Q: The target is a fatty acid desaturase domain-containing protein from Verrucomicrobiota, with this sequence: MLTDRTKFIRWYVSPYNRLKQIPRGDGAFVALSMGFFLCERYYRIKSNTITQHNKTEPFLKKAAWDFDCDLKLFRHFWFLFRHGMQHQGQPKKKIKDYQLGGKTYRYKWMIGAEFGERPSLCVNNGRKIIAINPWKFTRFMLTRFIRNPEILRRSISHSLGDIFPLPPGCQCSEKPY

The starting antibody Fv, numbered sequentially along each chain, is: VH: EVQLQESGPSLVKPSQTLSLTCSVTGDSITIFRYSWIRKFPGNKLEYMGYISPSGVTLYHPSLKSRISITRDTSKNQHYLQLSSVTTEDTATYYCANLELGYWGEGTLVTVSA VL: DIVLTQSPATLSVTPGDSVSLSCRASQSIDNDLHWYQQKSHESPRLLIKYANTRASGIPSRFSGSGSGTDFTLSINSVETEDFGMYFCQQDYDKLVTFGGGTKLEIK

Structure prediction before any mutation:
């Protein structure tokens, strides 16, 4: 019934726009979380790693390429922000880089409207900071999905019709049968 | 719908600079990489290079000393310049968005005295 | 440069035949292999993306397979509009390359 493009707009673009309307940027972490799962989904499709959850370097390489970002910086950004937000709701303070022998790196992080769509490395009083614009990063991913119908088709399940009502003939039970 | 159209002279003399324009309609050229590709007589395709959403370029090593890809985002156009051409540069030139599979119609450029 | 070697160079068939076109990469390129059709005086037309995914509007008689170094484009029951050039293209690294092409022609 609904096209893949219409579903994507209704379920991701529209909520993103509403988050952006929240005063003081208070929707930024939720918007950034959306950006990370869209980025991971998009580039896992492109690198054929959707089912290979521990295989991150192939999609990170593709993503860093599109963002015009140094691969080491993009990898450190990813592990600092994406992994921390998934488990703690905020970026981490340290990461290990297994592409560089498992070496530990320590960073502070910043988000803000003054930054760009790609991660940047700032240094202040000897402290290294990875910074990102949560809105531009997420918009970059929303735009790439909307403009790529092959990725949209592979991203949205063909079984996603109307996800709120039960299909005809379905019955729910509190017990397994 | 995204459309790409190449334009420029169809005949260029040896040692001159080949200059082509790609006009893009239906999307902004700042969203995806845009590439130049040429097809030689004999159906051989050669990738020439790209310009990225942020304006970063990459050029084929064999062309690096002679090629320039630039853009004007206000006109939604990108440009190919190839200097010091020879008859071996005779080809059909395409601009393309390879990620989405969009190609221009192509323009034949003949290099001859 | 990643070299893509296509074979055969020319394939002569009768409409209704089923055919397979080969593309071999000089190194592993995972699934970053794409197939194009180009008819005389036309621009290349994207057929298959990521080795096995048909582009929008491409008939089901076209299919792709392979990964790593060996890739195949299959056309089941060739139709008269299918004759022309077929190219493979990789974007595993930033320097895109194309195969030398296979000409599909009427017998």
């Amino acid at each position: 019934m609904l096209t893949d493009r219409t579903k994507f707009i209704r379920w991701y673009v529209s909520p993103y726009n509403r988050l952006k309307q929240i005063p003081r940027g208070d929707g930024a972490f939720v918007a950034l979380s959306m950006g990370f799962f869209l980025c991971e989904r998009y580039y896992r499709i492109k690198s054929n790693t959707i089912t290979q959850h521990n295989k991150t370097e192939p999609f990170l390489k593709k993503a860093a390429w599109d963002f015009d970002c140094d691969l080491k910086l993009f990898r450190h950004f990813w592990f600092l922000f994406r992994h921390g937000m998934q488990h703690q709701g905020q970026p981490k303070k340290k990461i290990k880089d297994y592409q560089l022998g498992g070496k530990t790196y320590r960073y502070k992080w910043m988000i803000g409207a003054e930054f760009g769509e790609r991660p940047s490395l700032c240094v202040n009083n000897g402290r290294k900071i990875i910074a990102i614009n949560p809105w531009k990063f997420t918009r970059f991913m929303l735009t790439r999905f909307i403009r790529n119908p092959e990725i949209l088709r592979r991203s949205i399940s063909h079984s996603l019709g109307d996800i709120f009502p039960l299909p005809p003939g379905c019955q729910c039970s509190e017990k397994p049968y | 719908e995204v459309q790409l159209q190449e334009s420029g002279p169809s005949l260029v003399k040896p040692s001159q600079t080949l200059s082509l324009t790609c006009s893009v309609t239906g999307d902004s050229i700042t969203i995806f990489r845009y590439s130049w590709i040429r097809k030689f007589p004999g159906n051989k395709l050669e990738y020439m290079g790209y310009i990225s959403p942020s304006g970063v370029t990459l050029y084929h090593p064999s062309l690096k000393s002679r090629i320039s890809i630039t853009r004007d985002t206000s006109k939604n156009q990108h440009y190919l310049q190839l200097s010091s051409v020879t008859t071996e540069d005779t080809a059909t030139y395409y601009c393309a968005n390879l990620e989405l599979g969009y190609w221009g119609e192509g323009t034949l450029v003949t290099v001859s005295a | 440069d990643i070299v893509l070697t296509q074979s055969p160079a020319t394939l002569s068939v009768t409409p209704g035949d089923s055919v397979s076109l080969s593309c071999r990469a000089s190194q592993s390129i995972d699934n970053d292999l794409h197939w194009y059709q180009q008819k005389s005086h036309e621009s290349p037309r994207l057929l298959i993306k990521y080795a096995n995914t048909r582009a929008s509007g491409i008939p089901s008689r076209f299919s792709g397979s392979g990964s790593g170094t060996d890739f195949t484009l299959s056309i089941n029951s060739v139709e008269t509009e299918d004759f022309g050039m077929y190219f493979c293209q990789q974007d595993y690294d930033k320097l895109v390359t194309f195969g030398g092409g296979t000409k599909l022609e009427i017998k």

A: All structures and binding effects discussed here are computed predictions, not experimental measurements.

Q: Is the light Tyr50→Phe candidate worse at binding the target than the starting design?

A: Yes, it is predicted to be worse, so tyrosine stays. Either ring rests against target Lys46, and heavy Arg33 even gains contacts with target Trp65 and Asp68. The contacts do not explain why removing the hydroxyl hurts.

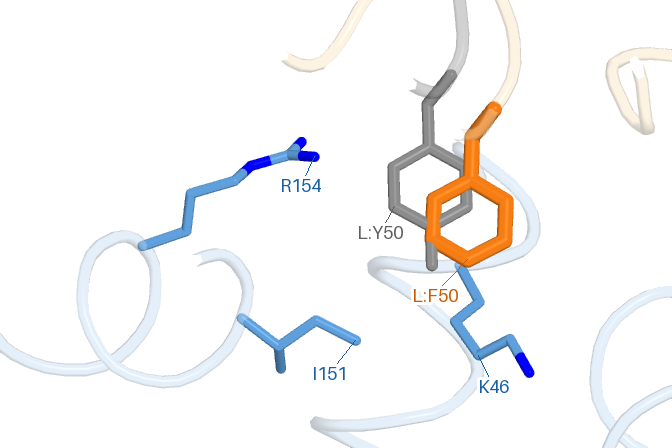
Light Tyr50→Phe is shown with the old side chain in gray, the new one in orange, and target Lys46, Ile151 and Arg154 in blue. Each close-up shows one of several predicted models, with close polar atoms joined by dashes; only those that persist from model to model count as bonds in the text.

Q: What about heavy Pro53→Arg? Is it worth making?

A: Probably, yes. A gain in binding is predicted, and the substitution is carried forward. In CDR-H2, proline only grazes target Asp68. Arginine forms a salt bridge with target Glu117, hydrogen-bonds to the backbone of Asp66 and lies against Phe140. Its length and charge appear to suit this acidic and aromatic patch, despite the nearby positive charge of target Arg144.

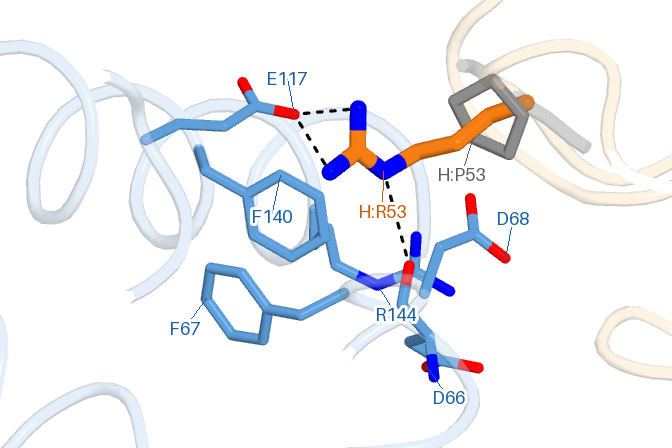
Heavy Pro53→Arg is shown with target Asp66, Asp68, Glu117, Phe140 and Arg144.

Q: Does heavy Arg33→Tyr bind less well than the best design so far?

A: Yes, far less well in the prediction, so it is dropped. This CDR-H1 arginine packs against target Trp65 and pairs with Asp66. A neutral tyrosine cannot keep that salt bridge, which may contribute, but the candidate cannot be placed reliably on the target, so its contacts are unknown.

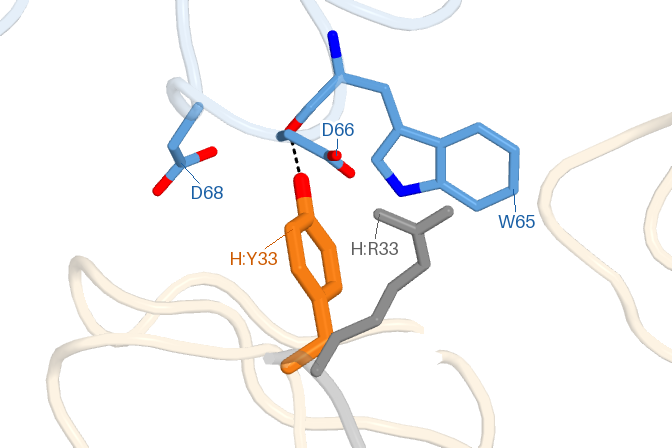
Heavy Arg33→Tyr is shown with target Trp65, Asp66 and Asp68.

Q: Is heavy Ile31→Thr a worse binder than the best design so far?

A: Yes, it is modelled as worse, and isoleucine stays. The backbone hydrogen bond from this CDR-H1 position to target Arg144 survives, but packing against target Thr143 and Arg147 disappears. The smaller, more polar threonine probably covers that helix surface less well.

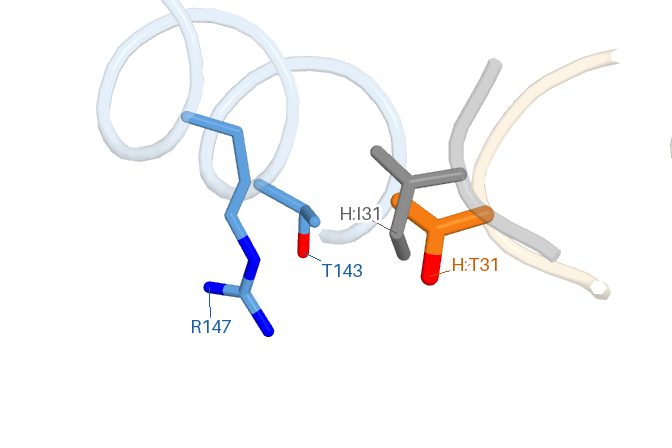
Heavy Ile31→Thr is shown with target Thr143 and Arg147.

Q: Would heavy Tyr50→Phe be worthwhile?

A: Probably not; binding is predicted to fall, so it is left out. This CDR-H2 tyrosine both packs against target Trp65 and hydrogen-bonds to it. Phenylalanine keeps only the packing, which suggests that the hydroxyl matters, though heavy Ile31 also loses contact with target Thr143 and Arg147.

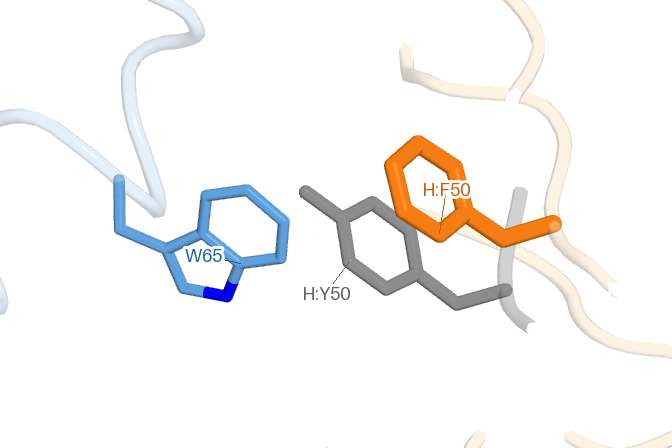
Heavy Tyr50→Phe is shown beside target Trp65.

Q: Does light Thr53→Gln bind less well than the best design so far?

A: No, it is predicted to bind better, and it joins heavy Arg53 in the design. In CDR-L2, threonine only skims target Asn48, Glu150 and Arg154. Glutamine hydrogen-bonds to the backbone of target Ile45 and rests against Arg154, so its extra reach is a plausible reason. Nearby, light Arg54 gains a backbone hydrogen bond with target Arg154, while light Lys49 stops packing against target Glu150.

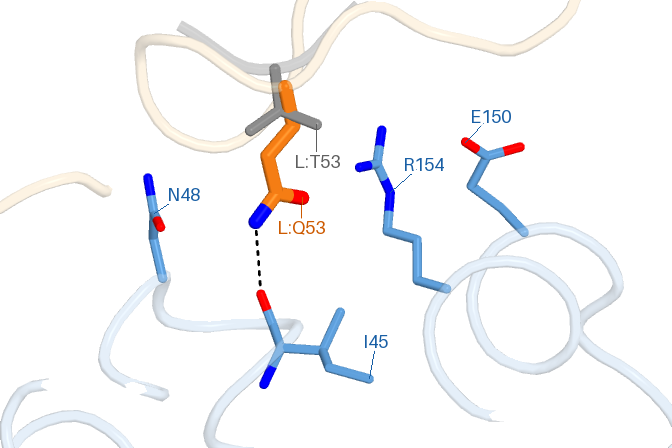
Light Thr53→Gln is shown with target Ile45, Asn48, Glu150 and Arg154.

Q: Is heavy Ser54→His worse at binding than the best design so far?

A: No, the two are predicted to be about equivalent, and serine stays. Serine in this CDR-H2 position hydrogen-bonds to target Asp68. Histidine does too, and adds a hydrogen bond to target Glu117 and packing against Phe67 and Asp68. These extra contacts bring no clear benefit, perhaps because burying polar groups also has a cost.

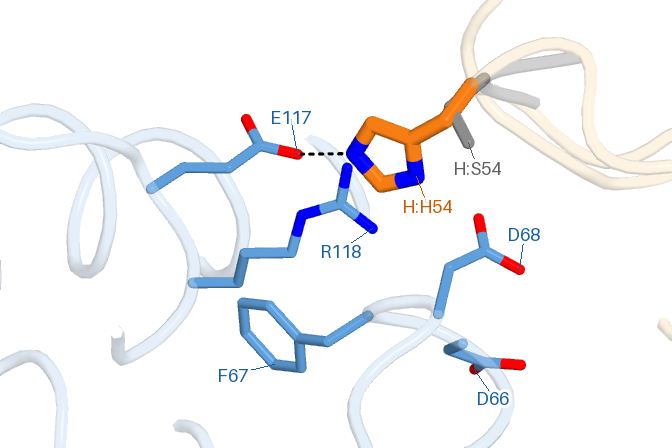
Heavy Ser54→His is shown with target Phe67, Asp68, Glu117 and Arg118.

Q: Is light Asn31→Phe worth making?

A: Not for binding; little change is expected, so it is not adopted. This CDR-L1 asparagine lies against target Asn48, a loop residue, and hydrogen-bonds to its backbone. Phenylalanine keeps only the packing, and its larger surface may make up for the missing bond.

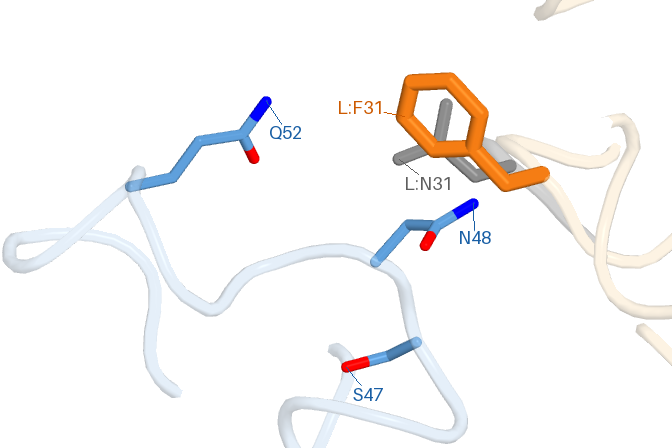
Light Asn31→Phe is shown with target Ser47, Asn48 and Gln52.

Q: Does heavy Phe32→Tyr bind less well than the best design so far?

A: Yes, weaker binding is predicted, and phenylalanine stays. Its ring in CDR-H1 lies against target Arg144 and Arg147. Tyrosine keeps the Arg144 contact but trades packing against Arg147 for a hydrogen bond to that residue's backbone. Heavy Leu100 also loses contact with target Asn148, so accommodating the hydroxyl may disturb the local fit.

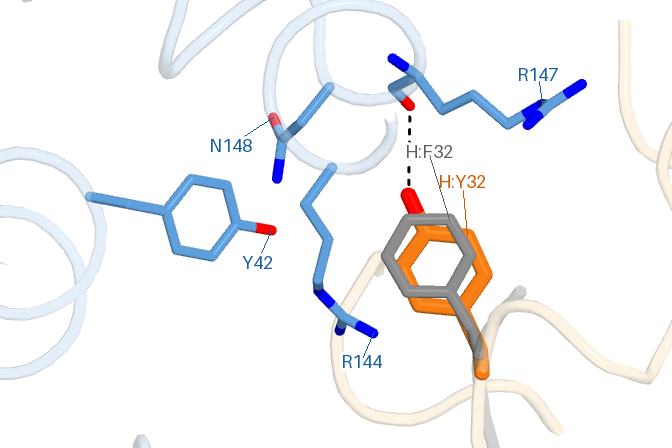
Heavy Phe32→Tyr is shown with target Tyr42, Arg144, Arg147 and Asn148.

Q: Is the heavy Arg53→Ile candidate worse than the best design so far?

A: Yes, its computed binding is far worse, so arginine stays. Isoleucine still touches target Phe140 and also packs against Phe67 and Asp68, but the salt bridge to target Glu117 and the hydrogen bond to the Asp66 backbone are gone. Some light-chain bonds to target Asn48 go too. Hydrophobic contact apparently cannot replace arginine's polar interactions here.

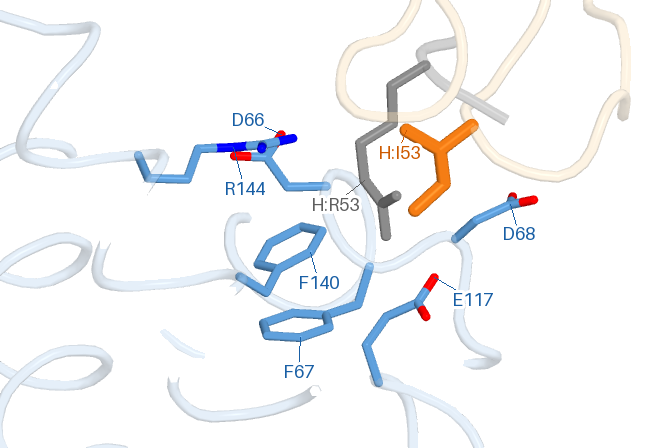
Heavy Arg53→Ile is shown with target Asp66, Phe67, Asp68, Glu117 and Phe140.

Q: How about heavy Arg33→Glu? Is that worth it?

A: Probably not; a drop in binding is predicted, and it is set aside. Where arginine pairs with target Asp66, glutamate brings a like charge close, although it finds its own salt bridge with target Arg144. Target Trp65 loses its contacts with this position, heavy Tyr50 and light Asp91, so the cost seems to spread beyond the substituted residue.

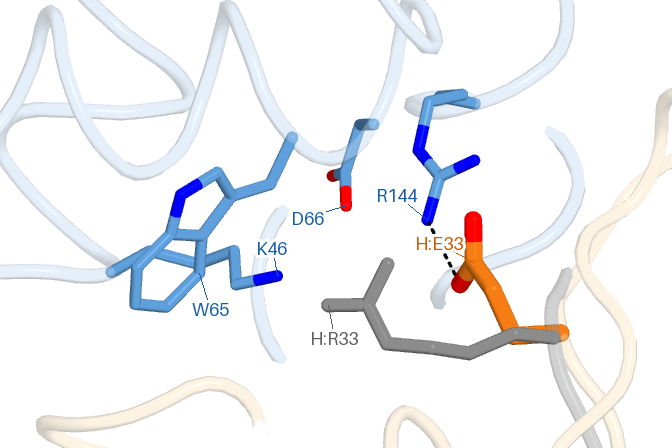
Heavy Arg33→Glu is shown with target Lys46, Trp65, Asp66 and Arg144.

Q: Does heavy Arg33→Gln bind less well than the best design so far?

A: Yes, the predicted loss is large, and arginine is retained. Glutamine gives up the contacts with target Trp65 and Asp66 and finds no lasting replacement, while heavy Tyr50 again parts from target Trp65. Since a neutral residue fares this poorly, charge repulsion alone is unlikely to explain the position's sensitivity.

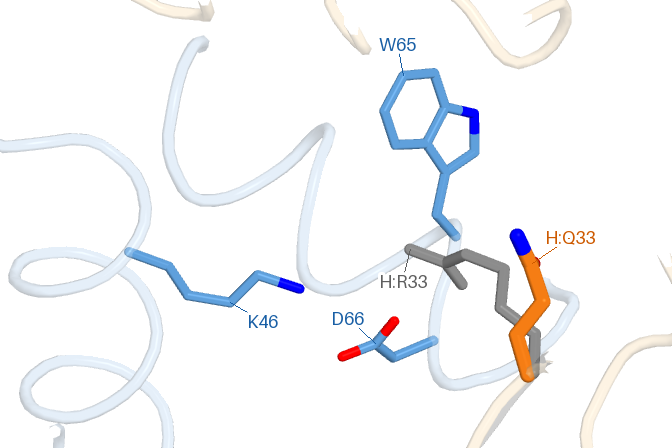
Heavy Arg33→Gln is shown with target Lys46, Trp65 and Asp66.

Q: Is heavy Asp27→Glu worse at binding than the best design so far?

A: Yes, it is predicted to be worse, so aspartate stays. This CDR-H1 aspartate forms a salt bridge with target Arg147, which glutamate hardly contacts. The charge is unchanged, so the longer side chain probably positions it less well. Light Tyr50 and Asn52 also lose hydrogen bonds to target Asn48.

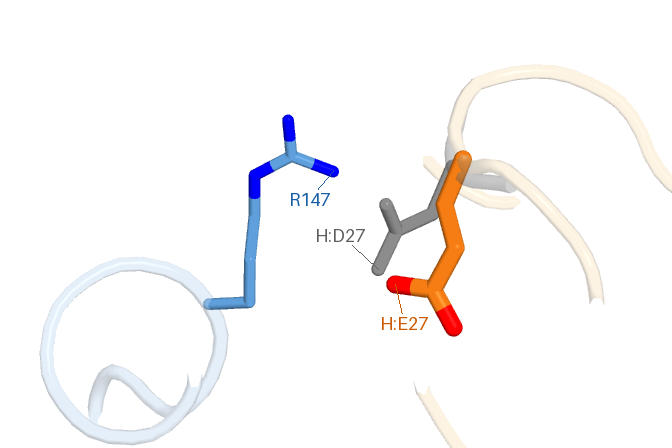
Heavy Asp27→Glu is shown beside target Arg147.

Q: Would heavy Arg33→Ile be worth making?

A: Probably not; binding is expected to weaken, and it is not kept. Isoleucine makes no stable contact in place of arginine's with target Trp65 and Asp66, and heavy Tyr50 and light Asp91 lose their hold on target Trp65 too. Hydrophobic bulk does not seem enough to organize this site.

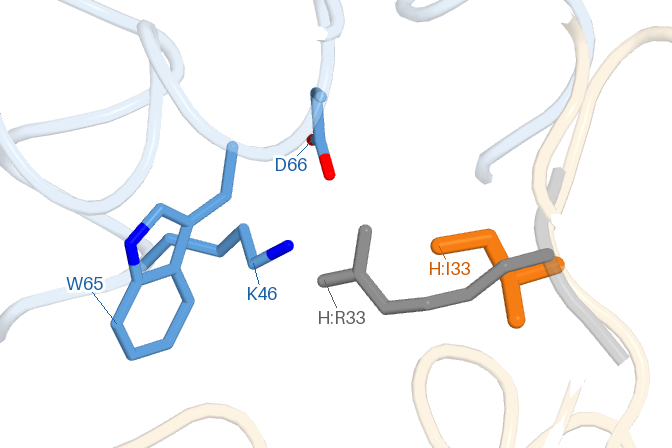
Heavy Arg33→Ile is shown with target Lys46, Trp65 and Asp66.

Q: Does light Asn31→Thr bind less well than the best design so far?

A: No, it is predicted to bind better, and it is carried forward. Threonine still packs against target Asn48, and a new hydrogen bond to that residue replaces asparagine's bond to its backbone. Light Gln53 also gains a bond to target Asn48 as light Asn52 loses one. A better fit around this loop may explain the gain, but light Asp91 loses its salt bridge with target Lys62, so the contacts are not decisive.

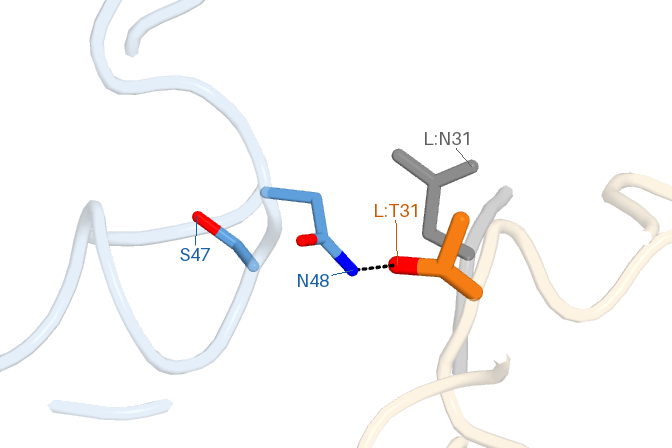
Light Asn31→Thr is shown with target Ser47 and Asn48.

Q: Is light Arg54→Gln a worse binder than the best design so far?

A: No, predicted binding is about the same, so arginine stays. It only brushes target Glu150, Arg153 and Arg154. With glutamine, this CDR-L2 position makes backbone hydrogen bonds to target Arg153 and Arg154, yet gains no clear advantage, suggesting that neither side chain contributes much.

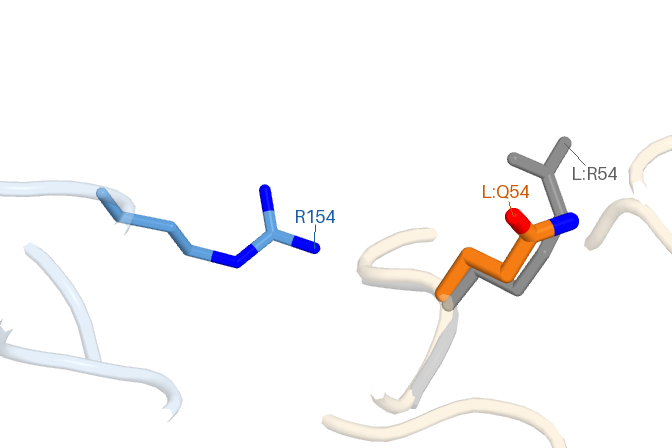
Light Arg54→Gln is shown beside target Arg154.

Q: Which design is best overall?

A: It is heavy Pro53→Arg + light Thr53→Gln + light Asn31→Thr, which is predicted to bind far better than the start and has a confidently modelled interface. Its sequence is: VH: EVQLQESGPSLVKPSQTLSLTCSVTGDSITIFRYSWIRKFPGNKLEYMGYISRSGVTLYHPSLKSRISITRDTSKNQHYLQLSSVTTEDTATYYCANLELGYWGEGTLVTVSA VL: DIVLTQSPATLSVTPGDSVSLSCRASQSIDTDLHWYQQKSHESPRLLIKYANQRASGIPSRFSGSGSGTDFTLSINSVETEDFGMYFCQQDYDKLVTFGGGTKLEIK

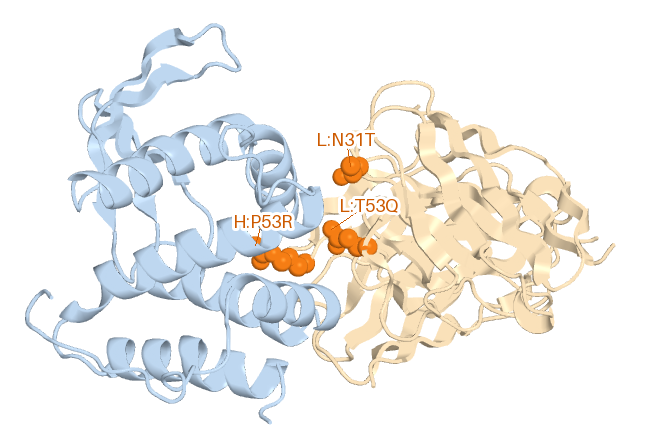
The whole final complex is shown with the target in pale blue, the binder in pale orange and the side chains that differ from the start as orange spheres.

Q: What does this target want from a binder?

A: The predictions favor arginine at heavy 33, against target Trp65 and Asp66, and at heavy 53, reaching target Glu117 and Phe140. They also favor heavy Tyr50, whose hydroxyl can bond to target Trp65. Along the target helix from Thr143 to Arg147, they prefer nonpolar heavy Ile31 and Phe32 beside the short, acidic heavy Asp27.

On the light chain, they favor the neutral hydrogen-bonding side chains of Thr31 and Gln53 around target Asn48, and light Tyr50 against target Lys46. Heavy 54 tolerates histidine and light 54 tolerates glutamine, without predicted gain.

Above all, the predictions argue against replacing heavy Arg33 or Arg53. They also disfavor small changes that look harmless: removing the hydroxyl from Tyr50 in either antibody chain, adding one to heavy Phe32, swapping heavy Ile31 for threonine, or lengthening heavy Asp27.